A methionine on one of the target's helices marks this site, with threonines beside it and charged residues around the rim. The target is a fasciclin domain-containing protein from Actinomycetes, and the design is a 65-residue minibinder.

Target sequence: MTARKDGSARATETGPDAGAGRAPAVPVGIESVTVAASNNPLLTTLAAAVSGGFNPEVDLAEALDRAEYTVFAPVDSAFAALDPATLEVLRTDSATLMTILTYHAVPGRIAPEAIDGVLGTAEGSDVAVARSGDRITVNNATVIGGGVETANATVYLIDRVLIPPTVNRA

Starting binder: SAKEEIKFLKRFYEKYKDLLKKNGVDTDEIDRKIEKYLNSPEPEAELLRAYYLYFKIKKAVKELQ

Co-folded model of the target and the binder:
Amino acid sequence: MTARKDGSARATETGPDAGAGRAPAVPVGIESVTVAASNNPLLTTLAAAVSGGFNPEVDLAEALDRAEYTVFAPVDSAFAALDPATLEVLRTDSATLMTILTYHAVPGRIAPEAIDGVLGTAEGSDVAVARSGDRITVNNATVIGGGVETANATVYLIDRVLIPPTVNRA
Amino acid sequence: SAKEEIKFLKRFYEKYKDLLKKNGVDTDEIDRKIEKYLNSPEPEAELLRAYYLYFKIKKAVKELQ
């Protein structure tokens, strides 16, 4: 029993217990990345896009929640800034939507003090993170908030949708 | 488990591998990716890549049938 100096909560009923099985990585009471996105009023478009709400053939929610990621999350205004032809492709071309969405996820969690340089995405192409003073960019997008921790991912809010080099924008 | 899901991807792909190969899909590349994911020390970390690959294979098979 740990001494209580501040009226602390109950002793670690779930904490250091390395029980019979694998030690779980998911902390109790912290929401997964897809739940966190669905609860964020700036991310309504991204939340719909990853969960079949934008295109029913594209549902990444389970895959995104089951491992550790660094997620570059375009805010709703970033999606609104896409030209109408590109927005239509996202709704009607499930292969292109899937390619774009997987370009926003980097395997593993990268903390704000460490995020820099060329990162390999789940799509397979790289993104380039650059730091200039307080400004952090990912390709042509600016990080406008972030280091938001979820149960399984570190999320960086960005002001533009990242378009992989494998997608034809012309 | 993650490994079992990747084995499911492999079984689905193997069923259609000859169809894909005849139609110009780089099945050597797909073979290599699946083995990389199965042999990963952390299969959960490969799940999004594996799901993306499975999605592409499913779409290709559907279009060829």

The binder meets the site mainly through helix 3, where Y52 and F55 rest against that methionine, target M98. Every structure and outcome here comes from comparing computed predictions, and none is measured. Each candidate is built from the best design so far, the incumbent, which stays unless beaten.

## Candidate 1

Problem: Do E44K, L48I and F55N make association with the target less stable?

Solution: Yes, predicted association is far less stable. In the incumbent, binder L48 nestles among target L60, Y69, T102 and A122, F55 covers target E57, V58, S94 and M98, and E44 grazes the rim. The candidate cannot be placed reliably. Lost hydrophobic packing is plausible, but no single substitution can be blamed.

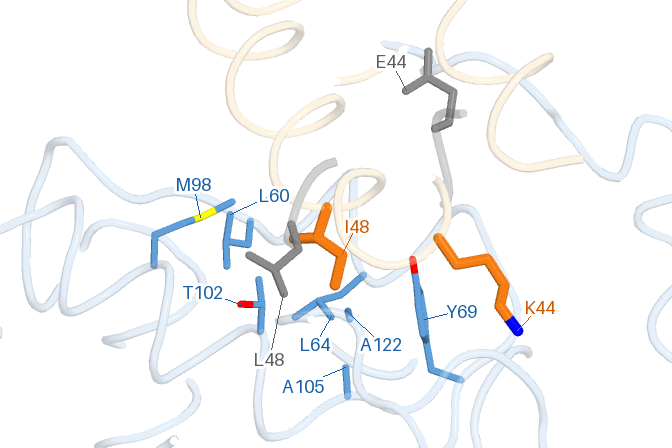
L48I and E44K, with old side chains gray, new ones orange and target residues, including L60, Y69 and T102, blue. These views use one predicted model apiece and draw its polar contacts as dashes; the text goes by what most predictions agree on, which may be fewer bonds.

## Candidate 2

Problem: Would a candidate with E44R, A45R and Y52M be preferred over the incumbent?

Solution: No, the incumbent is predicted to bind better. The binder shifts, and two formerly marginal positions engage: R44 meets target P107, and R45 pairs with target D126. However, M52 touches only target L60 and M98, whereas Y52 lay against target M98, T99, T102 and E123. The new contacts apparently fail to compensate.

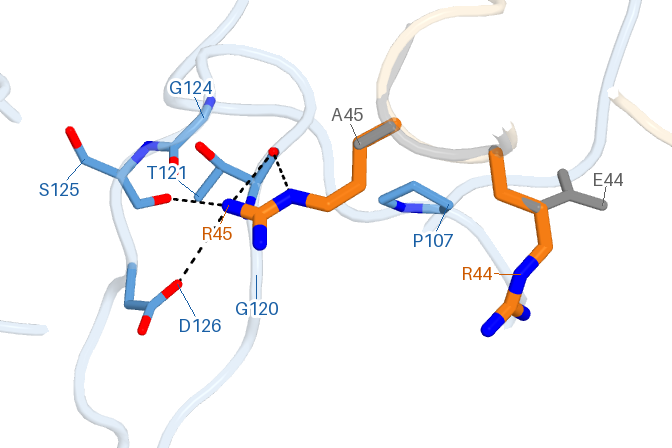
A45R and E44R near target P107 and D126, with the old binder laid onto the new pose.

## Candidate 3

Problem: Is binding gained or reduced with A2D?

Solution: Reduced, in the prediction. On binder helix 1, alanine only brushes target R66, while aspartate forms a salt bridge with it. That favorable-looking contact does not explain the loss.

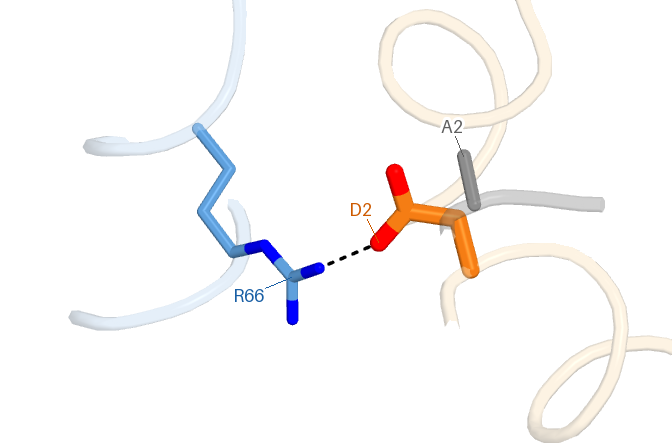
A2D beside target R66.

## Candidate 4

Problem: How do D28S, E44D and K56R rate as modifications to binding?

Solution: Beneficial, the prediction suggests, and all three carry forward. The shorter D44 forms a salt bridge with target R66, which E44 hardly reached. Binder positions 28 and 56 make no lasting contact before or after, while K59 trades a hydrogen bond to target S94 for a salt bridge with target D93. The new charge pairs may help, though no substitution is tested alone.

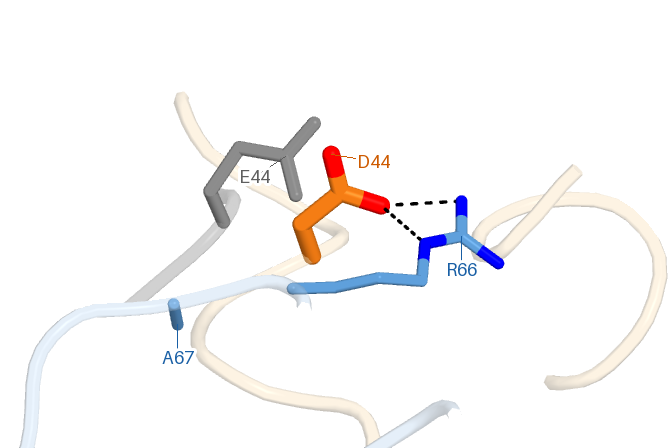
E44D beside target R66 and A67.

## Candidate 5

Problem: With D44G, A45K and F55P, is binding tightened or loosened?

Solution: Greatly loosened, as modelled, with no dependable pose. The substitutions remove the acid paired with target R66 and the ring covering target M98, and add a charge at the rim. Glycine and proline may also destabilize binder helix 3.

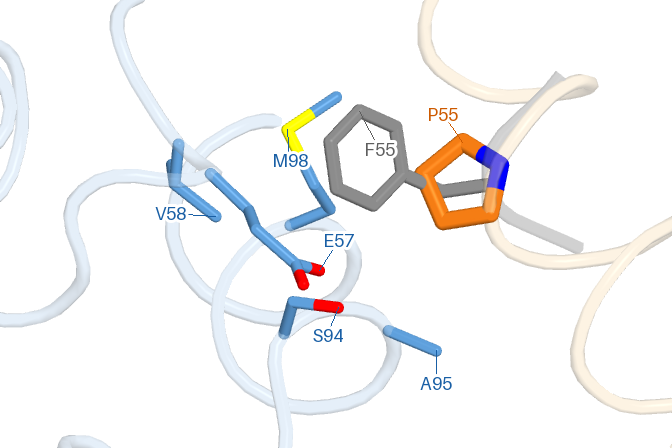
F55P near target V58, S94 and M98, with the candidate laid onto the earlier pose.

## Candidate 6

Problem: Are L47S, L48I and F55R likely to reinforce the interaction?

Solution: No, they are predicted to undermine it severely. Binder L47 had leaned on target A63 and R66, alongside the packing from L48 and F55. Changing three hydrophobic contacts at once leaves both the pose and the culprit uncertain.

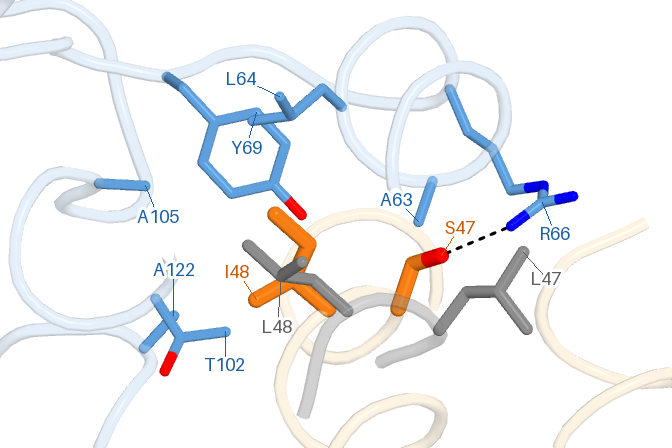
L48I and L47S near target A63, R66 and Y69.

## Candidate 7

Problem: Does D31E make association less stable?

Solution: No, computed association becomes more stable, and this is the new incumbent. Neither acid, on binder helix 2, keeps contact with the target. Binder E5 and F8 newly touch target M1 and T2, but the contacts offer no direct explanation.

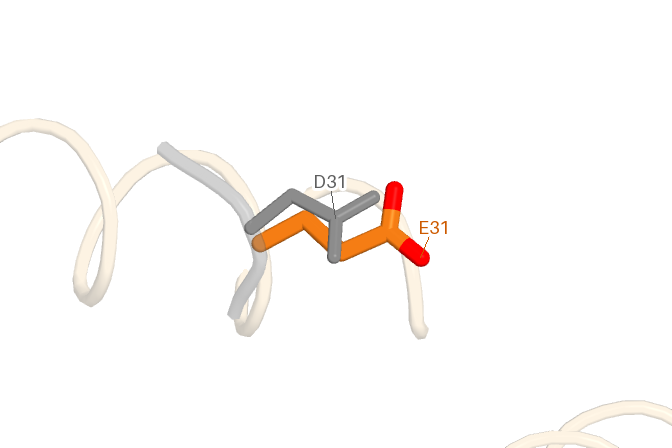
D31E, with no target residue close enough to draw.

## Candidate 8

Problem: Would L48K be preferred for engaging the target?

Solution: No, the incumbent is expected to bind far better. Leucine fills a largely nonpolar pocket of target L60, A63, Y69, T102 and A122. With lysine no convincing placement emerges, probably because burying a charge there is costly.

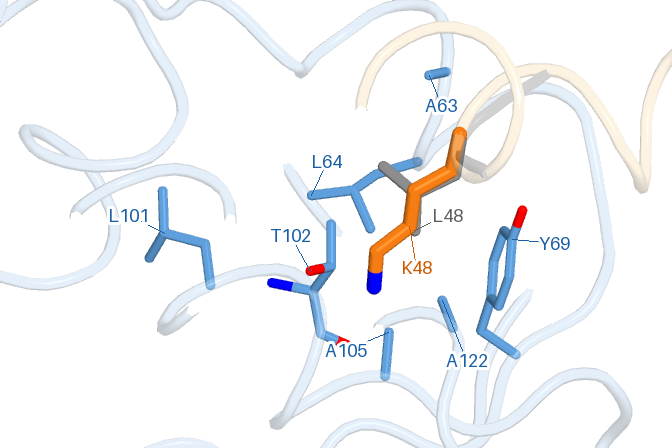
L48K near target Y69, T102 and A122, with the candidate laid onto the earlier pose.

## Candidate 9

Problem: Is binding gained or reduced with Y51R, Y54F and F55L?

Solution: Predicted binding is sharply reduced. Binder position 51 exchanges packing against target M1 and L60 for polar bonds to target D59 and E62. F54 lets go of the target's N-terminus, and L55 keeps target S94 and M98 but loses E57 and V58. The polar gains seem a poor trade for so much packing.

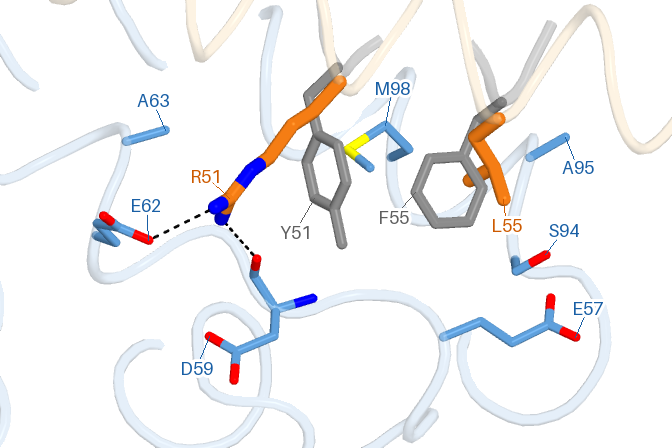
Y51R and F55L near target D59, E62 and M98.

## Candidate 10

Problem: How does Y52F rate as a modification?

Solution: Most likely harmful to predicted binding. The ring still lies against target M98, T99, T102 and E123, but without its hydroxyl the hydrogen bond to T99 disappears. Leaving that threonine without a partner may be the cost, although binder helix 1 also loses contacts.

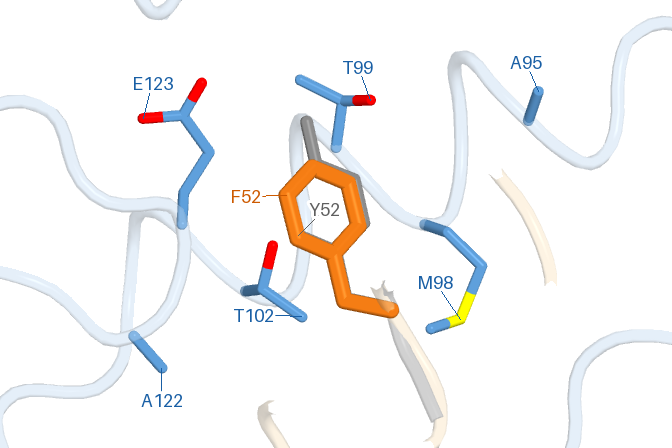
Y52F near target M98, T99 and E123.

## Candidate 11

Problem: Does K58E tighten or loosen binding?

Solution: It loosens modelled binding greatly. K58, on binder helix 3, forms a salt bridge with target E57, whereas glutamate finds no stable partner. This acidic edge appears to favor a positive charge.

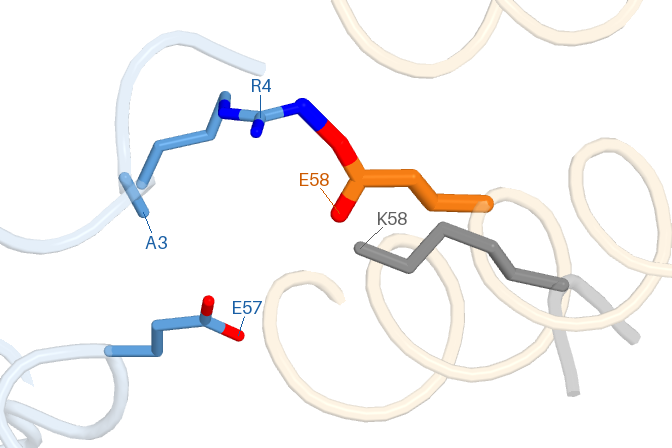
K58E near target A3, R4 and E57.

## Candidate 12

Problem: Is Y52L likely to reinforce the interaction?

Solution: Yes, reinforcement is predicted, and Y52L joins the incumbent. Leucine keeps tyrosine's four packing partners while giving up its hydrogen bond. Binder R56 now supplies a hydrogen bond to target T99 and a salt bridge to target E123. The smaller side chain plausibly makes room for arginine to take over the polar role.

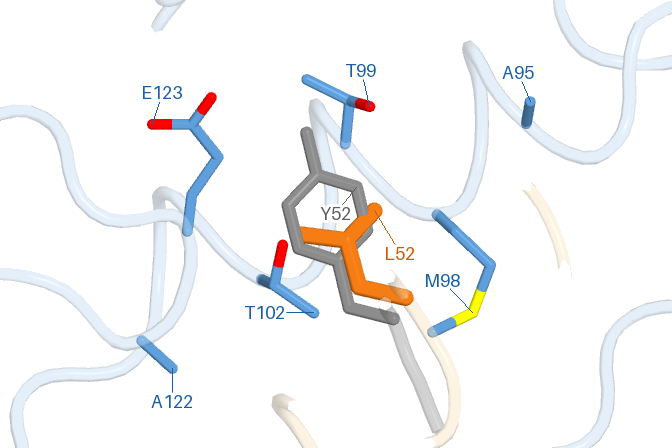
Y52L near target M98, T99 and E123.

## Candidate 13

Problem: Does L48F make association less stable?

Solution: Yes, far less stable by prediction. Phenylalanine retains leucine's neighbors and adds target A63 and A105. Touching more need not mean fitting better, and the ring may crowd the pocket.

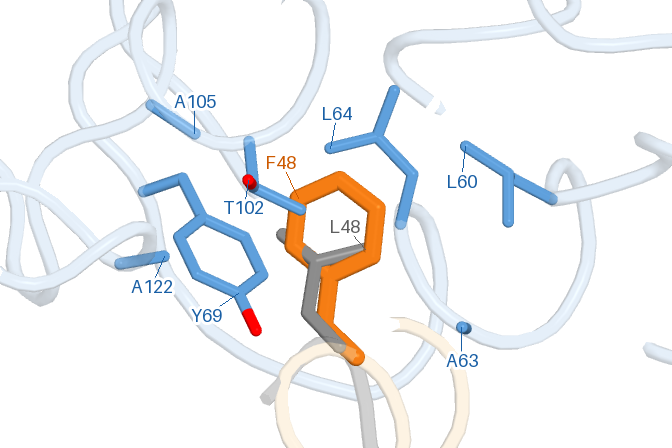
L48F among target A63, Y69 and A105.

## Candidate 14

Problem: Would L48I, L52R and K59D together be preferred over the incumbent?

Solution: No, computed binding strongly favors the incumbent. Binder I48 loses target L60 and A122. R52 bonds to target T99 and E123, which binder R56 relinquishes. D59 faces target D93 with a like charge where there was a salt bridge. Any of these could contribute.

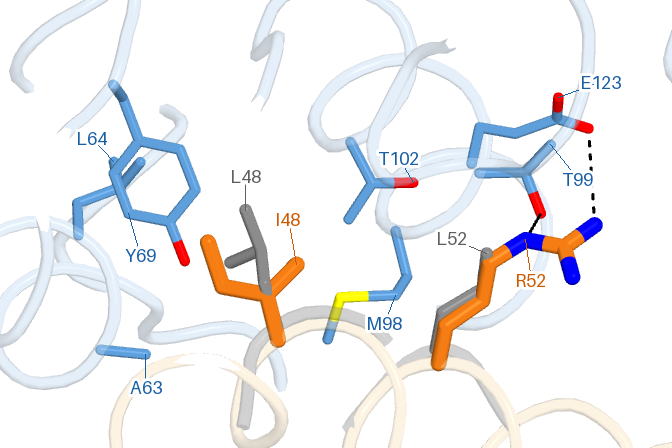
L48I and L52R near target Y69, T99 and E123.

## Candidate 15

Problem: Is binding gained or reduced with F55P alone?

Solution: Much reduced, as modelled. Proline keeps target S94, A95 and M98 but loses E57 and V58. Binder L52, R56 and K58 each lose a contact too, suggesting that proline disturbs the helix or its seating.

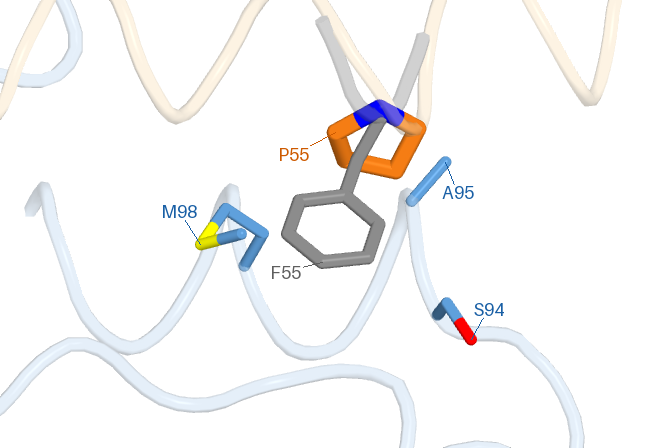
F55P near target S94, A95 and M98, with the old binder laid onto the new pose.

## Candidate 16

Problem: How does A60I rate?

Solution: Most likely neutral for predicted binding, so it is not kept. Although on binder helix 3, neither side chain holds a target contact, which may be why added bulk matters little.

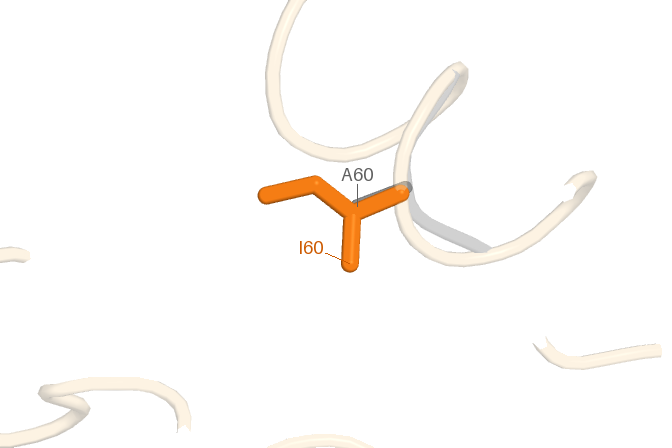
A60I, with no target residue near enough to show.

## Candidate 17

Problem: With L52N, is binding tightened or loosened?

Solution: Loosened, by the look of the prediction. Asparagine hydrogen-bonds to target T99 but retains only target M98 among leucine's packing partners. A polar bond apparently cannot replace that nonpolar coverage.

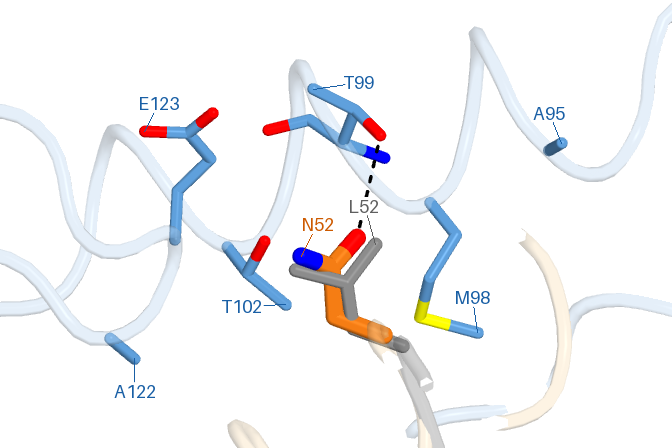
L52N near target M98, T99 and T102.

## Candidate 18

Problem: Is F55Y likely to reinforce the interaction?

Solution: No, predicted binding is about the same, and F55 stays. Tyrosine preserves the ring's packing and adds a hydrogen bond to the backbone of target E57, while binder K58 loses its salt bridge to that residue. The two changes may cancel.

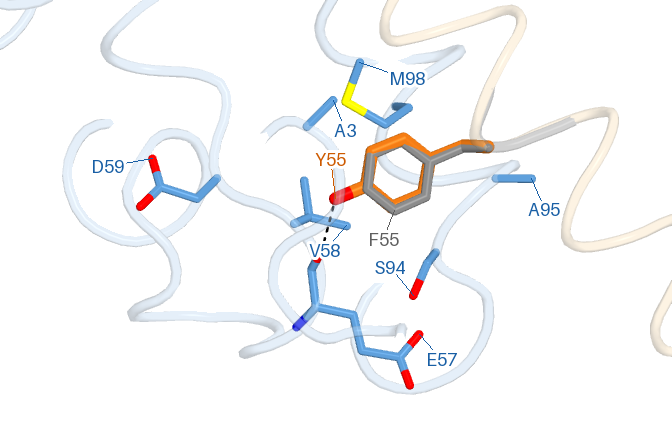
F55Y near target E57, V58 and M98, with the old binder laid onto the new pose.

## Candidate 19

Problem: Does K58R make association less stable?

Solution: No, computed stability is about the same, and K58 stays. Both side chains form a salt bridge with target E57, so charge seems to matter more than shape.

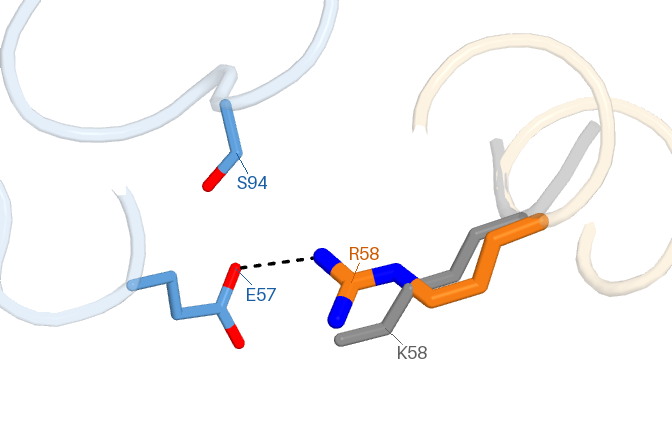
K58R near target E57 and S94.

## What the target wants

The best design is candidate 12, carrying D28S, D31E, E44D, Y52L and K56R. It is predicted to bind far better than the start, with a confidently modelled interface.

Final binder: SAKEEIKFLKRFYEKYKDLLKKNGVDTSEIERKIEKYLNSPEPDAELLRAYLLYFRIKKAVKELQ

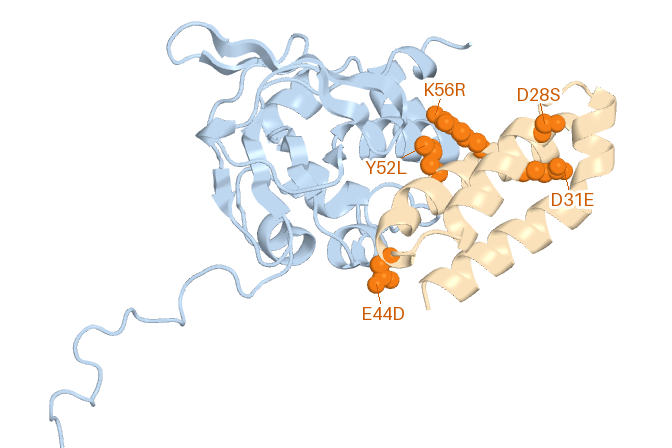
The final complex, with the target pale blue, the binder pale orange and side chains that differ from the start as orange spheres.

The predictions favor a hydrophobic stripe along binder helix 3: leucine at 48 in the pocket by target Y69, leucine at 52 against target M98 and T102, and phenylalanine or tyrosine at 55. Binder L47 and Y51 add packing, though neither is tested alone.

Around that stripe, they favor complementary charge, most clearly lysine or arginine at 58 opposite target E57. Binder D44, R56 and K59 pair with target R66, E123 and D93 respectively, though their separate contributions remain uncertain.

They disfavor lysine or phenylalanine at binder position 48, asparagine or phenylalanine at 52, proline at 55 and glutamate at 58, and they give no reward for new polar bonds bought at the expense of central packing.